# Fitting a nanobody to a site of mixed charge

How do you bind a surface where acids, bases and aromatic rings sit side by side? Burying a charge costs water of hydration, and a side chain that suits one neighbor may repel the next. That was the problem posed by a bacterial protein of the 4'-phosphopantetheinyl transferase superfamily.

The target sequence: MTLLSLPSNVAHLWYVDPDAIEDWYLLAAYHSVMSPDEAQQQARYRFPAGRKEYLVTRALVRSVLSAYAPVLPRDWVFVRNQHGRPEIAGPSGAPRLRFNLSNTRGMIVCLVARDREVGVDVEDIHRRGETVAVADRFFSPFEAAALNRQPPSRQRDRFFDYWTLKEAYIKARGMGLAIPLDHFSYHLENPEAIRISFAPELPDNPDRWQFSLTTLGGRHRIATAIERRSGEAPICIEMLRTVPFER

The starting nanobody, numbered sequentially along its chain: QWQLVESGGGLVQAGGSLRLSCTASGFDFRRRAMGWYRQTAGNEREWVAFINVYRLPTYADSVKGRFTISRDNAKNTVYLQMNSLKPEDTAVYYCAASDSRGKFYGDGFAYWGQGTPVTVSS

Predicted structure:
Amino acid sequence: MTLLSLPSNVAHLWYVDPDAIEDWYLLAAYHSVMSPDEAQQQARYRFPAGRKEYLVTRALVRSVLSAYAPVLPRDWVFVRNQHGRPEIAGPSGAPRLRFNLSNTRGMIVCLVARDREVGVDVEDIHRRGETVAVADRFFSPFEAAALNRQPPSRQRDRFFDYWTLKEAYIKARGMGLAIPLDHFSYHLENPEAIRISFAPELPDNPDRWQFSLTTLGGRHRIATAIERRSGEAPICIEMLRTVPFER
Amino acid sequence: QWQLVESGGGLVQAGGSLRLSCTASGFDFRRRAMGWYRQTAGNEREWVAFINVYRLPTYADSVKGRFTISRDNAKNTVYLQMNSLKPEDTAVYYCAASDSRGKFYGDGFAYWGQGTPVTVSS
């Protein structure tokens, strides 16, 4: 089996709709690659949809990582860092892959790159809840003002642009709640060049990050945050639709 | 090891109020979104309210404006303040915690309490 290429200047964003997977043979295969701890965790979900979402998420990450290394899907070992972010812990000698997962109703995504920090968030923009009305509690004053200057018909979409991007950055840093949402600002006036700035209390280098936004099927907003080294060309992001253990 | 314990249920007249509490132990409460579900006999559990790790609440349409969810991370406790109660709010109320740090909108609840019954008499 030929391994899939993942050059240092490329990131792969894999995505799957768990609701489209109904073949009992595939679902059984997904069960076979989970660790005992993952099987125990899956059993805690009360509803069938949640059990399936968990199952497909584990199959996705294990199969995706195995596309780049001669490691069987069931042999990957994961740990959580001190802030709860999942990371590869084994097997020893595995390539230096970095990954991040996100899931929402109808979509699971996995972003993978070699030897650089990555973060991904996916949101279902059709889900219910207050958005624009609560932005000033969570976004920086700059972002809240920029949101309010958008036409009313576009404000909800812009809220999800900010929210999804902010979650992707937090995940790429791997520091969880230690990063206050109002201590950094996205600048979205140029849709081709997403920029970030930081409050003095959150020292980081805006130039070490590359961001993207996209919407799949008019419903799923996906944001990525990818670490760049000094002087690197932009990272190419390739989107890959998948059903684990099929093409 | 982990535990979610609901309290505060009971019998109340229509138009009245109740405050439910759910105290968590055995996992890092701060990193988890919390929710309330309810169930009537013969029906599926239905979602009532959700609060993420940033304390952003979301509500089902049937309770919006009447119920308020909040969390106290120092006490590892989530609350549901239920006002203007109606007979159709009669159910067993369940506290739930997510498997993940929590997103803007909640899903993926893997930890469940035993439930606290609420009866609203007409």
């Amino acid at each position: 089996m030929t391994l899939l290429s993942l050059p240092s200047n490329v990131a792969h964003l894999w995505y799957v709709d768990p609701d489209a997977i109904e073949d009992w043979y595939l679902l059984a295969a997904y069960h076979s690659v989970m660790s005992p701890d993952e099987a125990q965790q899956q059993a805690r979900y009360r509803f069938p949809a949640g059990r399936k979402e968990y199952l497909v998420t584990r199959a996705l990450v294990r199969s995706v990582l195995s596309a780049y290394a001669p490691v069987l899907p069931r042999d990957w070992v994961f740990v959580r860092n001190q802030h709860g972010r999942p990371e590869i812990a084994g097997p020893s000698g595995a390539p230096r892959l970095r990954f991040n997962l996100s899931n929402t109703r109808g979509m699971i995504v996995c972003l993978v790159a070699r030897d650089r920090e990555v973060g991904v968030d996916v949101e279902d923009i059709h889900r219910r809840g207050e958005t624009v009305a609560v932005a000033d509690r969570f976004f920086s004053p700059f972002e809240a003002a920029a949101l309010n200057r958008q036409p009313p018909s576009r404000q909800r979409d812009r809220f999800f642009d900010y929210w999804t991007l902010k979650e992707a950055y937090i995940k790429a840093r791997g520091m969880g709640l230690a990063i206050p949402l109002d201590h950094f600002s996205y600048h979205l006036e140029n849709p081709e060049a997403i920029r970030i700035s930081f409050a003095p209390e959150l020292p980081d280098n805006p130039d070490r990050w590359q961001f993207s936004l996209t919407t799949l099927g008019g419903r799923h907003r996906i944001a990525t945050a990818i670490e760049r080294r000094s002087g690197e060309a932009p990272i190419c992001i390739e989107m890959l639709r998948t059903v684990p253990f099929e093409r | 090891q982990w535990q979610l314990v609901e309290s505060g249920g009971g019998l109340v007249q229509a138009g009245g109020s109740l405050r439910l509490s759910c105290t968590a132990s055995g996992f890092d409460f701060r990193r988890r979104a919390m929710g309330w579900y309810r169930q009537t006999a013969g029906n599926e559990r239905e979602w009532v309210a959700f609060i993420n790790v940033y304390r952003l609440p979301t509500y089902a349409d049937s309770v919006k404006g009447r119920f308020t969810i909040s969390r106290d991370n120092a006490k590892n406790t989530v609350y549901l303040q239920m006002n203007s109660l109606k007979p159709e709010d009669t159910a067993v109320y369940y506290c739930a915690a997510s498997d993940s740090r929590g997103k803007f909108y909640g899903d993926g609840f893997a930890y469940w309490g035993q439930g606290t019954p609420v009866t609203v008499s007409s």

Every structure and every verdict on binding came from computation, with nothing measured. In each round, a script made replacements in the running best, and the variant was compared with it.

## CDR3 and its neighbors

We began with R30->I/G106->P/F109->A/Y111->V, and with these installed, the nanobody was predicted to be a far inferior binder. Binder Y111 had hydrogen-bonded to target Q41 and rested against R44, while the other three only grazed the target. The variant could not be placed reliably, so the cause remained open.

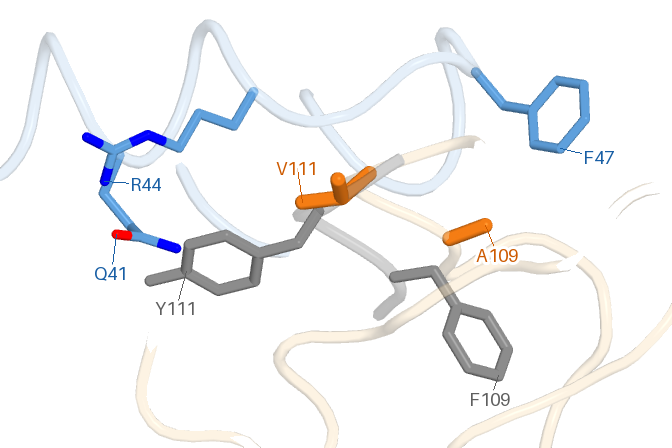
Y111->V/F109->A near target Q41, R44 and F47, with old side chains gray, new ones orange and target residues blue. The close-ups each come from a single predicted structure, whose polar contacts are dashed; a bond that most other predictions lack is treated as absent in the text.

Introducing V53->W/R101->A decreased predicted affinity. In CDR2, tryptophan kept valine's contact with target L177 and reached E167, but binder Y54 lost L177. In CDR3, alanine gave up arginine's salt bridge to E167. Covering that acid while removing its counter-charge may have been costly.

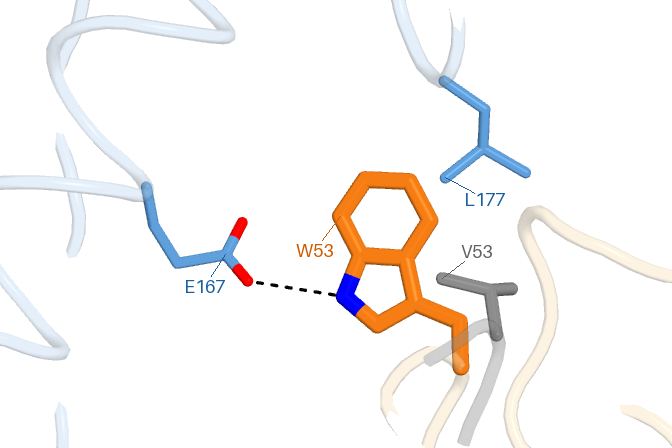
V53->W beside target E167 and L177.

Round three modified the binder through L56->W/Y105->F/G108->L/F109->H, and modelled affinity fell. Binder W56 reached additional target aromatics and L108 met target E53, while position 109 stayed peripheral. But F105 lacked tyrosine's hydrogen bond to the target R127 backbone, and binder D99 lost target Q41. Extra packing apparently did not compensate.

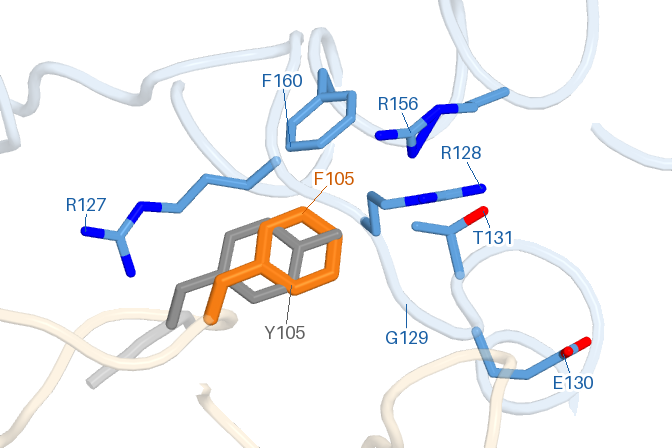
Y105->F among target R127, R128, T131 and F160.

With Y105->H/Y111->D installed, the binder was computed to be inferior. Aspartate formed a salt bridge with target R44 but surrendered the hydrogen bond to Q41. Histidine still touched target R127, without tyrosine's backbone bond or its packing against R128 and F160. Binder D99 again lost Q41.

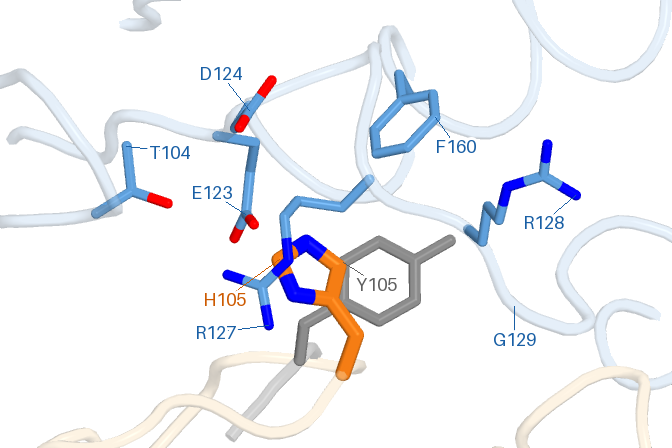
Y105->H near target R127, R128 and F160.

Introducing L56->I/Y105->R left expected affinity about unchanged. Isoleucine kept target V134 and F138 and added W163, suggesting that this patch tolerated either aliphatic shape. The new arginine lost tyrosine's hydrogen bond and sat near the target's own R105, a repulsion perhaps offset by binder D107 pairing with that target residue. Neither replacement was kept.

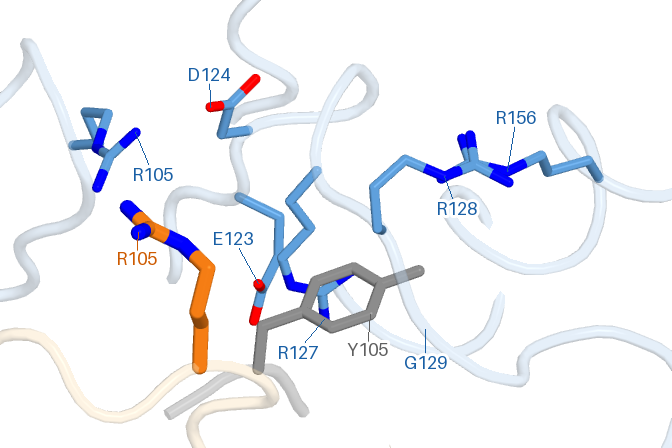
Y105->R near target R105, R127 and R128.

## The polar contacts of CDR2 and CDR3

Round six brought Y54->K/R55->F/G108->W/Y111->G, and predicted affinity fell steeply. Binder Y54 had nestled among target F138, W163, L177 and L181 while hydrogen-bonding to E167. Lysine would probably fill that pocket poorly, but the Y111 side chain vanished too, and no trustworthy complex emerged to separate the effects.

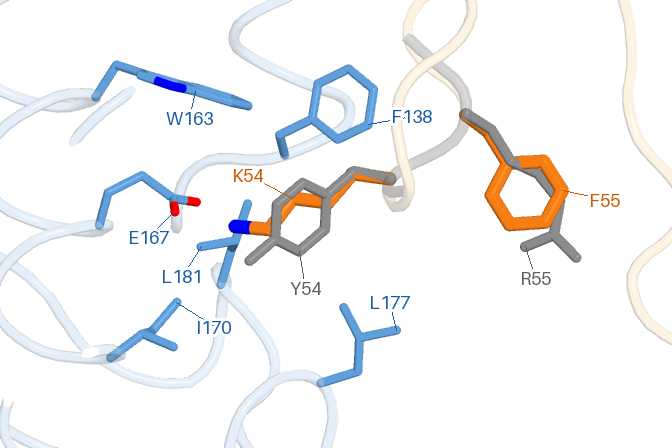
Y54->K/R55->F laid onto the earlier design's pose, with target F138, W163, E167 and L177.

With D99->L/K103->S installed, the prediction was a much poorer binder, with no dependable placement. Binder D99 had hydrogen-bonded to target Q41 and Y45. Binder K103 had paired with target D121 and bonded to S102 and the V122 backbone. Leucine's side chain offered no hydrogen bonds, and serine lacked lysine's charge and reach, so either could have mattered.

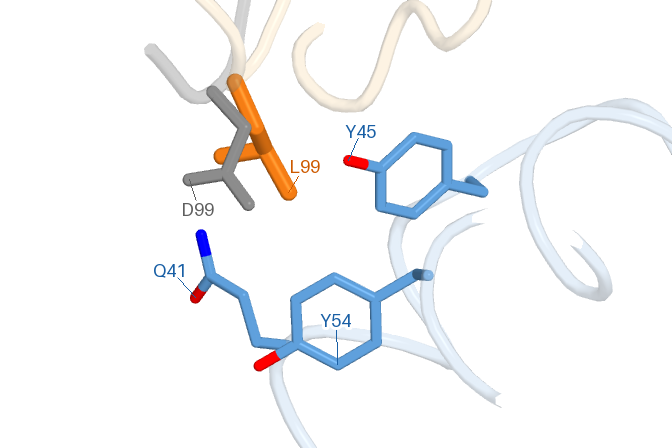
D99->L beside target Q41, Y45 and Y54.

Introducing R31->Y/D99->Y/K103->L/F104->D sharply decreased computed affinity and left the geometry uncertain. The same polar pair was replaced, along with binder R31, which had met target Q82 and H83. Binder F104 had lain against target F159, F160 and W163, presumably poor company for aspartate.

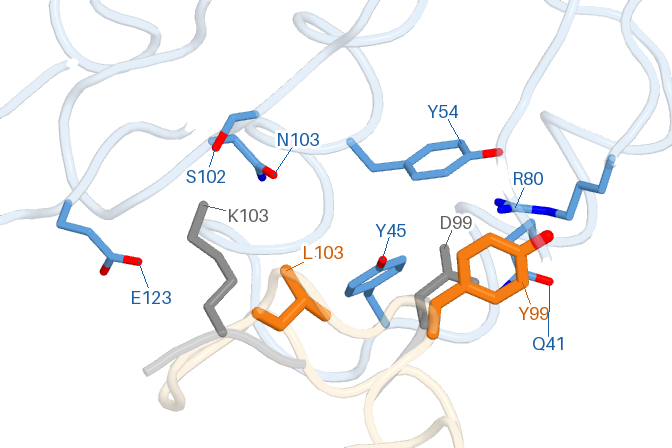
K103->L/D99->Y laid onto the earlier design's pose, with target Q41, Y45, S102 and E123.

## The base of CDR3 and the surrounding loops

Round nine changed the binder through S100->P/A110->P, and predicted affinity rose. Serine had lacked a steady partner, whereas P100 leaned on target R80. Binder P110 kept alanine's contact with target Y45 and added R44. Elsewhere, binder T58 reached target R128 and G129, and D99 lost packing but kept its hydrogen bonds. Proline may have stiffened the loop while offering its ring to the arginines. Both replacements entered the running best.

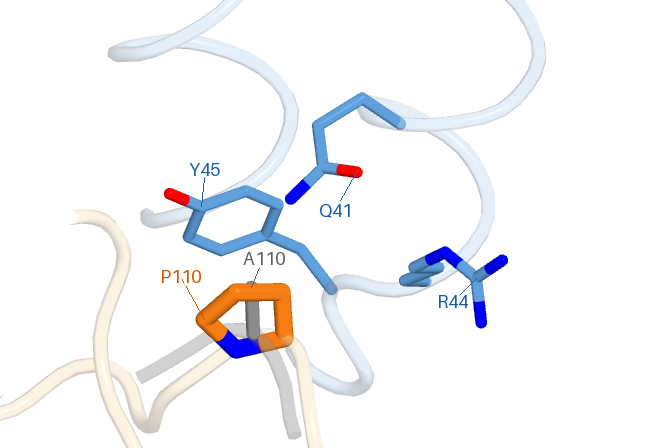
A110->P beside target Q41, R44 and Y45.

With R31->L/T58->D added, the binder was modelled as superior again, and both were carried forward. In CDR1, leucine stayed against target H83 but shed arginine's hydrogen bonds to the Q82 and H83 backbone. Binder D58 kept target R128 and lost G129. Charge complementarity may have helped, though no salt bridge appeared, and the contacts alone did not explain the gain.

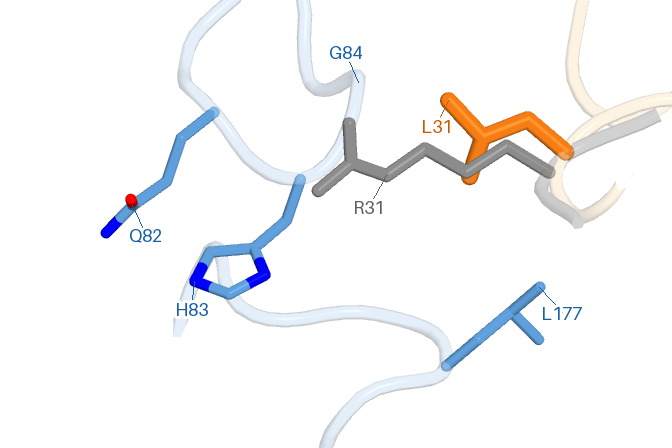
R31->L near target Q82, H83 and L177.

## Around target E167

Introducing Y54->N/R101->H into this new running best decreased predicted affinity. Asparagine preserved the hydrogen bond to target E167 but lost the ring's packing against W163 and L177. Histidine turned to target H83 and G84, abandoning the E167 salt bridge. A hydrogen bond alone seemed insufficient here.

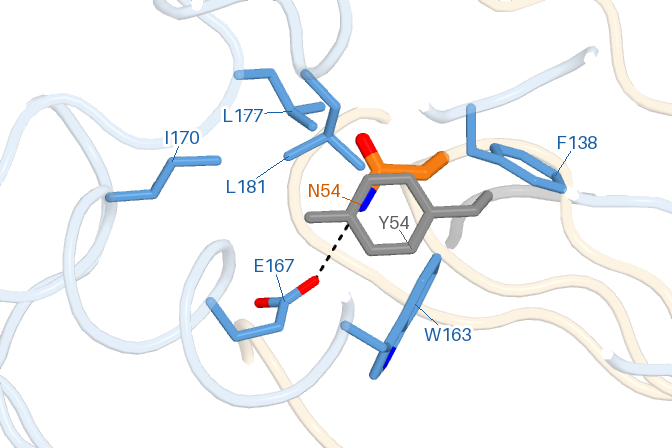
Y54->N among target F138, W163, E167 and L181.

The next modification was P57->S/R101->V, and expected affinity fell. Binder P57 had only brushed the target, and serine found no lasting partner. Valine touched target G84 in place of E167 and L177. Every replacement of binder R101 had thus accompanied a decline, implicating its salt bridge, although none was tested alone.

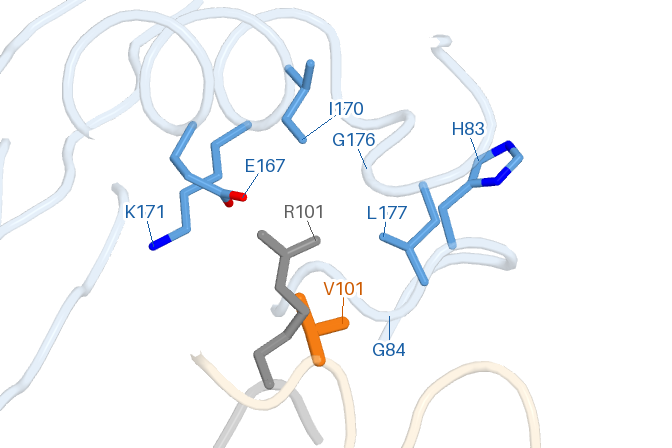
R101->V near target G84, E167 and L177.

## CDR3 from base to tip

With D99->M/P110->L installed, the binder was predicted to be far weaker, and its position was unresolved. Methionine could hardly reproduce aspartate's hydrogen bonds to target Q41 and Y45, while leucine removed proline's constraint beside R44 and Y45. Either might have unsettled this patch.

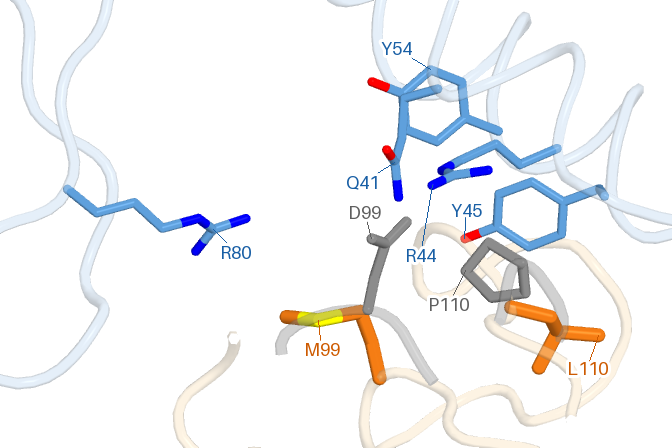
P110->L/D99->M laid onto the earlier design's pose, with target Q41, R44 and Y45.

Introducing V53->E/F104->P/Y105->D/G106->P increased predicted affinity, and the set was kept. By now, binder F104 and Y105 had left their original partners: the former rested on target R105 and the latter scarcely reached it. After replacement, binder D105 and D107 both formed salt bridges to that arginine. The prolines made little contact and may have shaped the loop. Binder E53 kept target L177, while K103 lost its hydrogen bonds to target S102 and V122. Charge pairing was a plausible explanation, but no replacement was isolated.

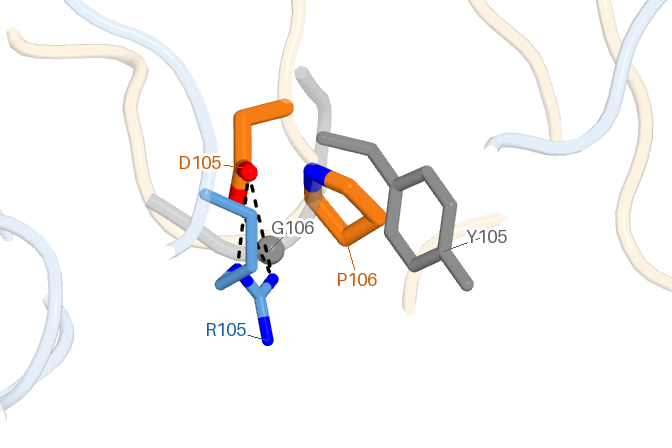
Y105->D/G106->P beside target R105.

## The whole interface

That round gave the overall best design, with a confidently modelled interface and far better predicted binding than the start.

Its sequence: QWQLVESGGGLVQAGGSLRLSCTASGFDFRLRAMGWYRQTAGNEREWVAFINEYRLPDYADSVKGRFTISRDNAKNTVYLQMNSLKPEDTAVYYCAASDPRGKPDPDGFPYWGQGTPVTVSS

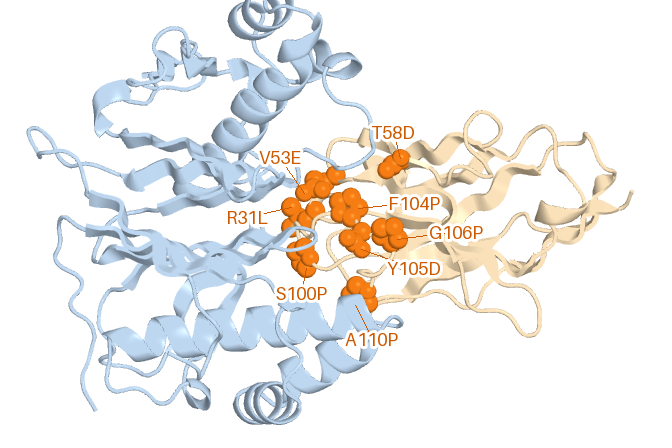
The final complex, with the target pale blue, the binder pale orange and side chains differing from the start as orange spheres.

So what did this target want? In CDR2, the predictions favored tyrosine at binder position 54, filling the hydrophobic pocket while bonding to target E167, and an aliphatic residue at 56. In CDR3, they favored D99 and Y111 bonding to target Q41, R101 facing target E167, K103 facing target D121 and E123, and acids at 105 and 107 facing target R105.

Binder prolines at 100, 104, 106 and 110 belonged to favored combinations, as did L31, E53 and D58, while framework Y37 and W112 covered target F47.

Because replacements always came in groups, these preferences were inferences. The predictions disfavored combinations that removed the ring at binder position 54 or 111, or stripped the charge from 99, 101 or 103.